The target is the mitochondrial inner membrane protease ATP23 from Plasmodiophoridae.

Target sequence: MSDVRGGGACSPKRSVLRTPVPCRSSNRIGCCTSRIVMGAGSDDDKRRHDTCEEWKNSAMKDAYVRFMVAAMATAGCRIDASYFKCQPCDRLVGGGLYYDDDGNSSVILCENRLTSESQTATVAAHELIHAFDNCRAHHDPGNLQHHACTEIRAASLSGDCRFMNEIMRGHYKVMKQHQACVRRRAILSVRMNPNCQNDEQAATAVDSVWDTCFADTAPFERLP

Starting nanobody, numbered sequentially along its chain: QVQLQESGGGLVEAGGSLRLSCLGSGLKRPLAVTGWFRQAPGKEREFVASIRWSSGSTNYADSVKGRFTISRDNAKNTVYLQMSSLKPEDTAVYYCAGVRSFSQYVWGQGTQVTVSS

Here is the predicted structure of the unmutated complex.
């Protein structure tokens, strides 16, 4: 999942010692954890980390995730389990595709935000769609059409709108609900790009690439 | 790792000018886009301006077009916002933000700009 909330406006500056810092509501502007404690030894922190590692291991066995890992290898970007990292996250997201200073990417699974094994697999699949898009083509993070395209694909192909499966047995109304979900999520993500000025610009970027990108189900043969 | 630090805020009279700086540290690679946002008390954060690393192309909010100029100094990993013809409505906390990937944004802590009448 991309970070669509925009900004807590805070930067973590601590990495070693745990201190109690209240972060009230996930919807509060300006709320952030200004203190990140890696390996501090708190029973809750260790439990969250260990749980995330268990869920990551399960996600690596998920057929969807395994397919995407194989697709990455076929596209020339071989990855393994070390590509997925359980870490605490400041943002209100389940995970993200992150780049280090050397340009190496990894999928971060947010151990303090994930709530289930199933969610972890869905988040991993979502971020792998982004990784696949970046593997097969150069993407300019400042290009709103590029951003919109990978978000349309990730929302559509990862199962973010999956609850539509039962509705999809129904009829054409089911496809409209799926498309509405994908469009809404893509617009929210593009809106958070600093190069995006306003809601209209985000919607225009998504709508301008919709026909091409929604139809692009690679590496799948059809919508999974 | 990557951090953005704003500076240059302060108190200025209406019609005056101010130059904000956004210094990037921990960067081995330039951020694809750096932008400025502002948030006035009781209001939502709004876009001000952005600049793309690769092309140098810029975007501006309509409310600042013609008065504000965004620019960069590649050697110093710094992005500037030159603000002129300042109005009391420009009073806000100004934040810089950078894009490393579609889901990886870096935000600064903000700098206060106050425009007095």
């Amino acid at each position: 999942m991309s970070d669509v909330r925009g900004g807590g406006a805070c930067s973590p500056k601590r990495s070693v010692l745990r201190t109690p810092v209240p972060c009230r509501s996930s919807n509060r502007i300006g709320c952030c954890t200004s203190r990140i404690v890696m390996g501090a030894g708190s029973d809750d922190d260790k439990r969250r980390h260990d749980t995330c590692e268990e869920w990551k291991n399960s996600a690596m066995k998920d057929a969807y995730v395994r397919f995407m890992v194989a697709a990455m290898a076929t596209a020339g970007c071989r990855i393994d389990a070390s590509y997925f990292k359980c870490q605490p996250c400041d943002r209100l997201v389940g995970g993200g595709l992150y780049y280090d200073d050397d340009g190496n990417s990894s999928v971060i699974l947010c151990e303090n935000r994930l709530t289930s094994e199933s969610q972890t697999a869905t988040v991993a699949a979502h971020e792998l769609i982004h990784a696949f898009d970046n593997c097969r083509a150069h993407h300019d993070p400042g290009n709103l059409q590029h951003h919109a395209c990978t978000e349309i694909r990730a929302a559509s192909l990862s199962g973010d709108c999956r609850f539509m499966n039962e509705i999809m047995r129904g009829h054409y109304k089911v496809m409209k609900q799926h498309q509405a979900c994908v469009r809404r999520r893509a617009i929210l993500s593009v809106r958070m790009n600093p190069n995006c000025q306003n809601d209209e610009q985000a919607a225009t970027a998504v709508d301008s690439v919709w026909d091409t990108c929604f139809a692009d189900t690679a590496p799948f043969e059809r919508l999974p | 790792q990557v951090q953005l630090q704003e500076s240059g805020g302060g108190l200025v009279e209406a019609g005056g000018s101010l130059r904000l700086s956004c210094l990037g540290s921990g960067l081995k690679r330039p951020l694809a886009v750096t932008g400025w946002f502002r948030q006035a008390p009781g209001k939502e954060r709004e876009f001000v301006a952005s600049i793309r690393w690769s092309s140098g192309s810029t975007n501006y909010a309509d409310s600042v077009k013609g008065r504000f100029t965004i620019s960069r100094d590649n050697a110093k990993n710094t992005v500037y916002l030159q603000m002129s013809s300042l109005k009391p409505e420009d009073t806000a906390v100004y934040y810089c933000a950078g894009v490393r990937s579609f889901s990886q944004y870096v935000w600064g802590q903000g700098t206060q700009v106050t425009v007095s009448s």

However plausible, the structures and binding effects described here are computed, not measured.

## Round 1

What happens when the nanobody takes S50H in CDR2 and R100F in CDR3? Predicted affinity falls. S50 normally hydrogen-bonds to target N195, and R100 forms a salt bridge with target D101. Phenylalanine cannot replace that charge, but the variant has no reliable pose, and either substitution could be responsible.

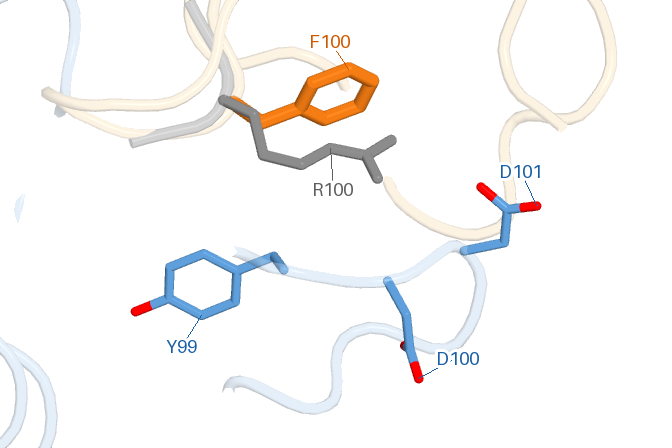
R100F is shown beside target Y99, D100 and D101, with the old side chain gray, the new one orange and the target's residues blue. Dashes in these pictures mark polar contacts in a single prediction; some don't hold up in repeat predictions, and the text doesn't count them.

## Round 2

How does V33F in CDR1 fare alongside S50D? The pair lowers predicted affinity and leaves the binding mode uncertain. V33 nestles against target G142 and N195, so a bulky ring may crowd that surface, while aspartate may disturb the hydrogen bond from S50.

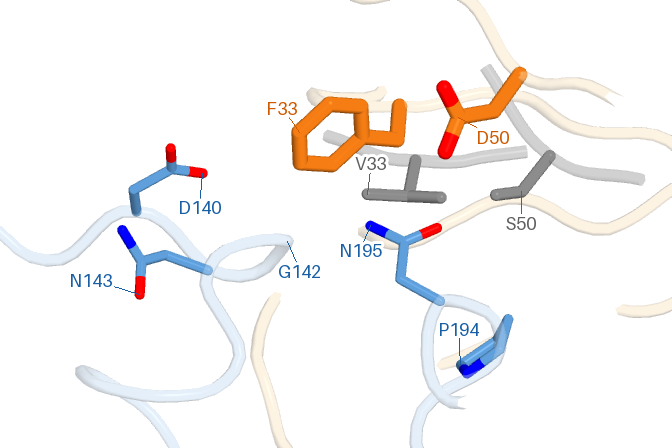
V33F and S50D appear with target G142, P194 and N195.

## Round 3

What about S54H in CDR2 with Y105E in CDR3? Predicted affinity drops. S54 only grazes target D140, whereas Y105 lies against target M192, N193 and P194. Glutamate seems ill suited to that partly nonpolar patch, though without a dependable pose the cause stays open.

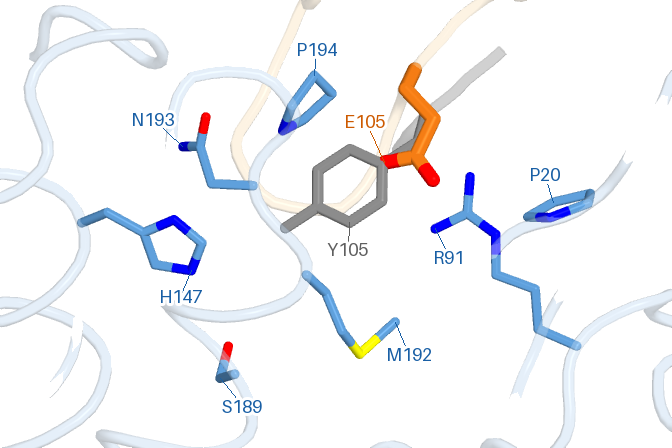
Y105E is drawn near target M192, N193 and P194.

## Round 4

Does S54Y alone make a difference? It brings predicted affinity down. Serine's faint contact with target D140 hardly explains this, and the variant cannot be placed with confidence. There may be too little room for a ring.

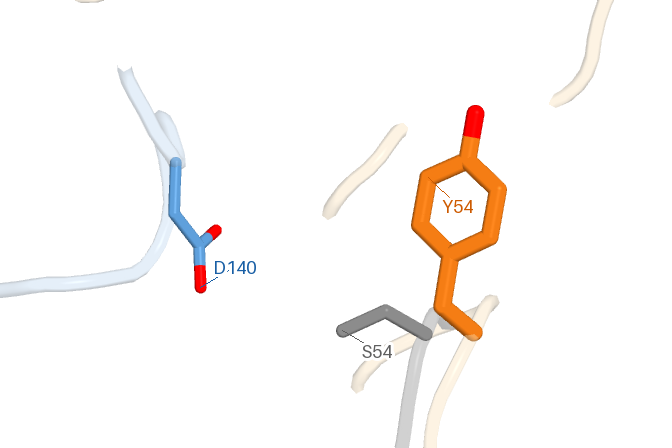
S54Y is shown with target D140.

## Round 5

What follows from A32D in CDR1 and R52E in CDR2? Predicted affinity falls, and no clear pose emerges. A32 rests on target P141, and R52 pairs with target D140. The new acids plausibly put charge against the proline and turn a salt bridge into repulsion.

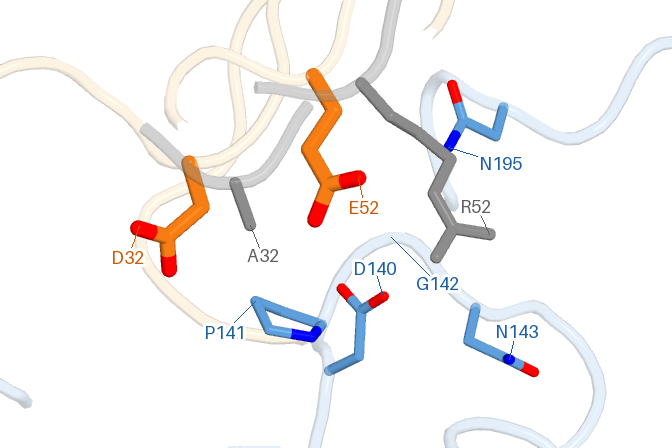
R52E and A32D appear beside target D140, P141 and G142.

## Round 6

Where do G26H in CDR1 and S101G in CDR3 lead? Predicted affinity rises sharply, making this the best design so far. G26 brushes target D101, while H26 has no lasting partner. G101 gives up serine's packing on target Y99 and just reaches target P141.

The nanobody shifts: its F102 gains contact with target E151, and its S103 loses a hydrogen bond to the backbone of target L97. Glycine's flexibility may help CDR3 settle, but neither substitution is tested alone here. Both carry forward.

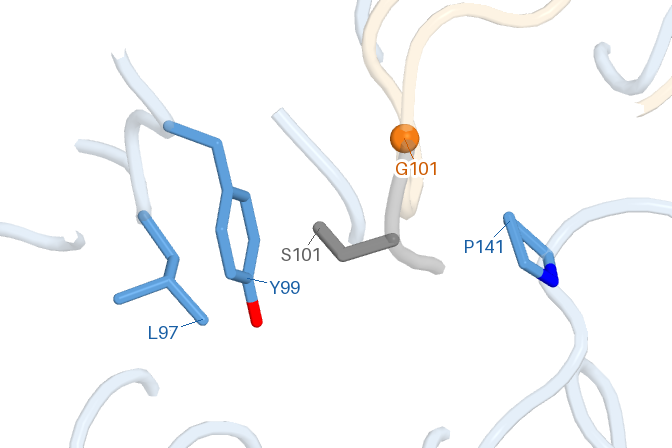
S101G is drawn with target L97, Y99 and P141.

## Round 7

How does this design respond to S103R and Y105S in CDR3? Its predicted affinity falls steeply. In a shifted pose, R103 trades serine's contact with target S2 for salt bridges to target E127 and E151 and a hydrogen bond to target H130. However, S105 keeps only target P194 of tyrosine's three partners, and binder A97 loses that proline. The lost packing seems to outweigh the new charge pairs.

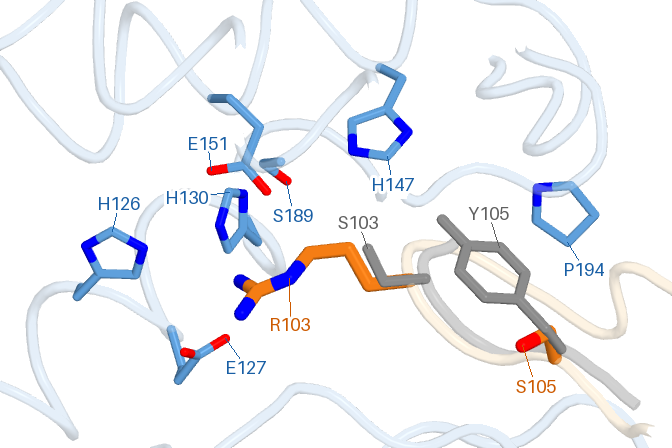
S103R and Y105S are shown with target E127, H130, E151 and P194.

## Round 8

What does S103A do by itself? Predicted affinity rises, and alanine joins the best design so far. The pose moves, and serine's contact with target S2 disappears with nothing steady replacing it, so the contacts do not explain the gain.

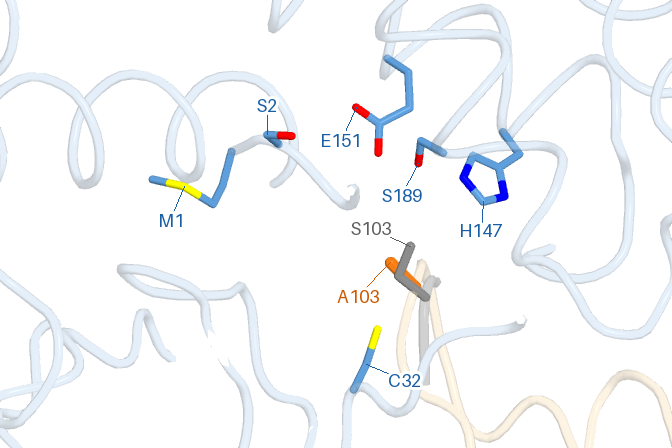
S103A appears near target S2, H147 and E151.

## Round 9

What comes of R52V and S54V in CDR2? They cause a large fall in predicted affinity, with no trustworthy pose. S54 scarcely meets target D140, but R52 forms a salt bridge to it that valine cannot make. That loss is the likelier cause, although position 54 has also proved sensitive.

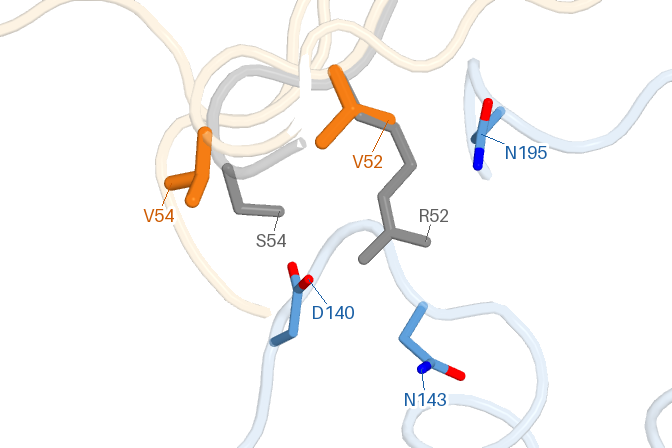
R52V and S54V, laid onto the earlier design's pose, are shown with target D140, N143 and N195.

## Round 10

How do R29L in CDR1 and F102W in CDR3 compare with the residues they replace? Predicted affinity is far lower. R29 hydrogen-bonds to the backbone of target D100 and D101, a loop that leucine merely skims. As the pose shifts, W102 keeps phenylalanine's contacts with target H130, H147, T150 and E151 and adds target L97, Y99 and H139. The lost hydrogen bonds may matter more, or the larger ring may displace the nanobody.

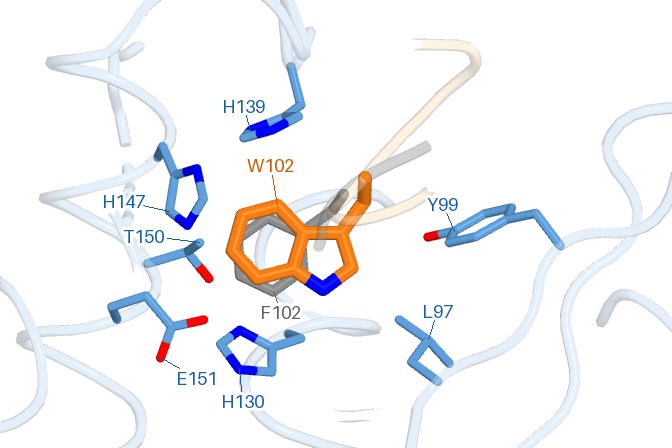
F102W is drawn among target L97, Y99, H130, H139, H147, T150 and E151.

## Round 11

What is the effect of G98M in CDR3? Predicted affinity plunges, and the pose becomes uncertain. G98 makes only glancing contact with target P194, so its value may lie in shaping the loop, which a long side chain could distort.

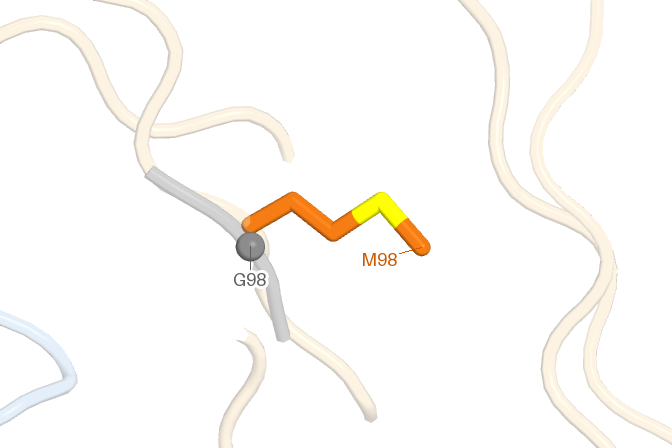
G98M is shown with no target residue close enough to draw.

## Round 12

What if R29S accompanies G101R? Predicted affinity falls. S29 loses arginine's hydrogen bonds to the target backbone and only brushes target D101. R101 leans on target Y99, which glycine hardly reaches. Elsewhere, binder V33 gains target P194 as binder A97 loses it, and binder Q104 leaves target Y98. Either the missing hydrogen bonds or a less flexible CDR3 could be the cost.

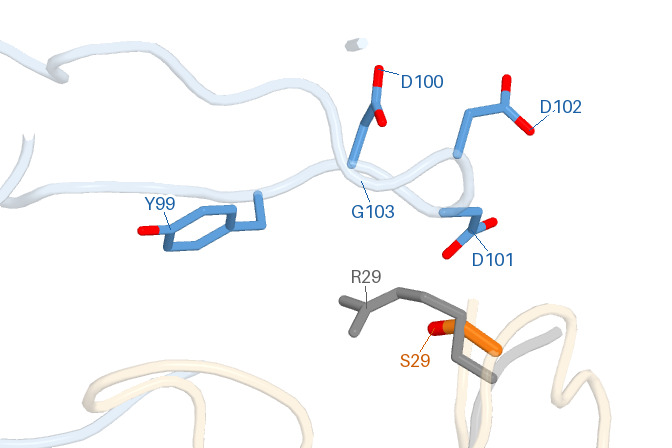
R29S appears beside target D100, D101, D102 and G103.

## Round 13

How do H26G and A103R play out? Predicted affinity rises, and both enter the best design so far. Position 26 returns to glycine, with no stable target contact either way. The pose adjusts, and R103 forms salt bridges with target E127 and E151, where alanine had no steady partner.

Those charge pairs are the likely benefit, though the arginine is not tested alone. The result also points toward Y105S as the problem in round 7 and S101G as the help in round 6.

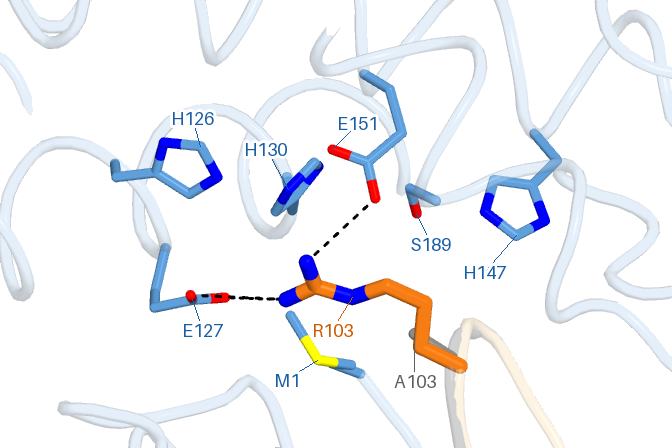
A103R is shown with target E127, H130 and E151.

## Round 14

Does V99S in CDR3 change anything? Yes, predicted affinity declines. Valine touches both target P141 and P194, while serine keeps only the latter. In the altered pose, binder V33 and R52 gain packing as R29 and A97 lose some. A nonpolar side chain apparently suits the two proline rings better.

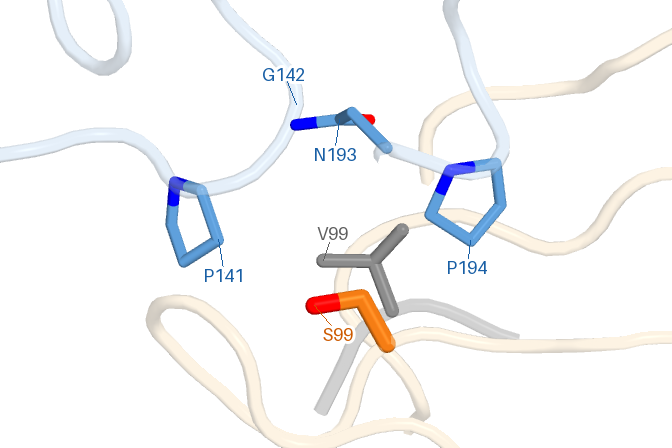
V99S is drawn with target P141 and P194.

## Round 15

What results from V33T in CDR1 with Q104F in CDR3? Predicted affinity falls a long way, and no convincing pose remains. Q104 lies along target Y98 and Y99 and hydrogen-bonds to the latter's backbone, which a phenylalanine side chain cannot do. Threonine also adds polarity where V33 meets target G142 and N195, so both may contribute.

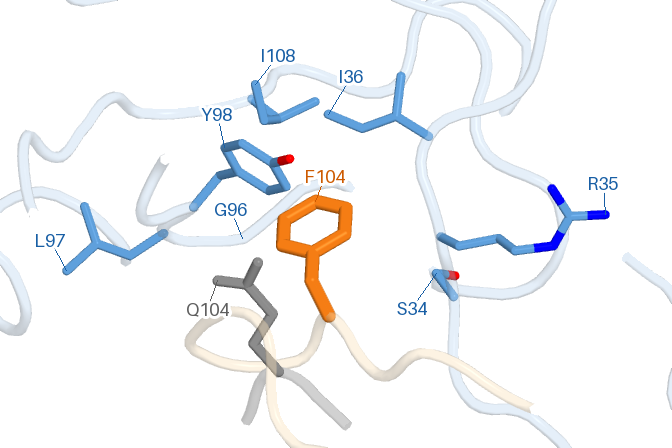
Q104F appears near target G96, L97 and Y98.

## Round 16

And G35V in CDR1 together with V99T? Predicted affinity goes down. V35 reaches target P194, where glycine had no regular contact, but T99 loses target P141 and binder A97 loses target P194. This echoes V99S and suggests that a hydroxyl fits poorly at 99, though crowding by V35 is also possible.

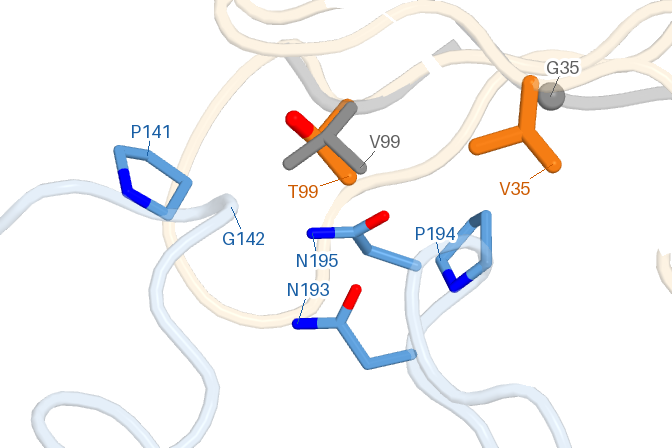
V99T and G35V are shown with target P141, P194 and N195.

## Round 17

What do F102M and Y105F bring to CDR3? They reduce predicted affinity. M102 keeps target H130 and H139 but exchanges target H147, T150 and E151 for Y99 and N134. F105 retains all three of tyrosine's partners. Binder R103 gains target H130 and H147, while binder R29 loses target G103. The missing ring at 102 is the likelier explanation, but tyrosine's hydroxyl may matter too.

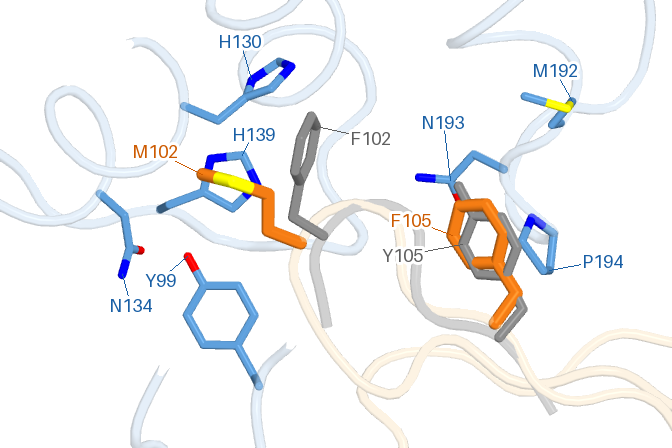
F102M and Y105F appear with target Y99, H130, H139, M192 and P194.

## What the target wants

The best design overall comes from round 13. It differs from the start by S101G and S103R, and its predicted affinity is far higher, with a confidently modelled interface.

Final nanobody: QVQLQESGGGLVEAGGSLRLSCLGSGLKRPLAVTGWFRQAPGKEREFVASIRWSSGSTNYADSVKGRFTISRDNAKNTVYLQMSSLKPEDTAVYYCAGVRGFRQYVWGQGTQVTVSS

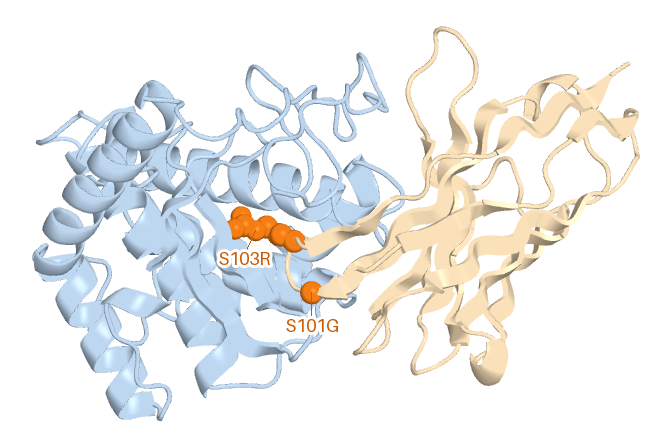
The final complex is shown with the target pale blue, the binder pale orange and the side chains that differ from the start as orange spheres.

The predictions favor positive charges facing the target's acids: binder K28 with target D102, R52 with D140, R100 with D101, and R103 with E127 and E151. They also favor hydrogen-bonding side chains, with binder R29 and Q104 meeting the target backbone and S50 meeting target N195.

For packing, they prefer binder F102 among target H130, H139 and H147, and binder Y105 against target M192 through P194. Compact nonpolar residues at binder positions 32, 33, 97 and 99 cover the target loops around P141 and P194, while glycines at binder 98 and 101 probably let CDR3 fit.

The predictions argue against bulk at binder 54 or 98 and polarity at 99. Paired substitutions further suggest avoiding new acids at the interface and keeping its arginines and aromatic rings, since added contacts often fail to compensate for those given up.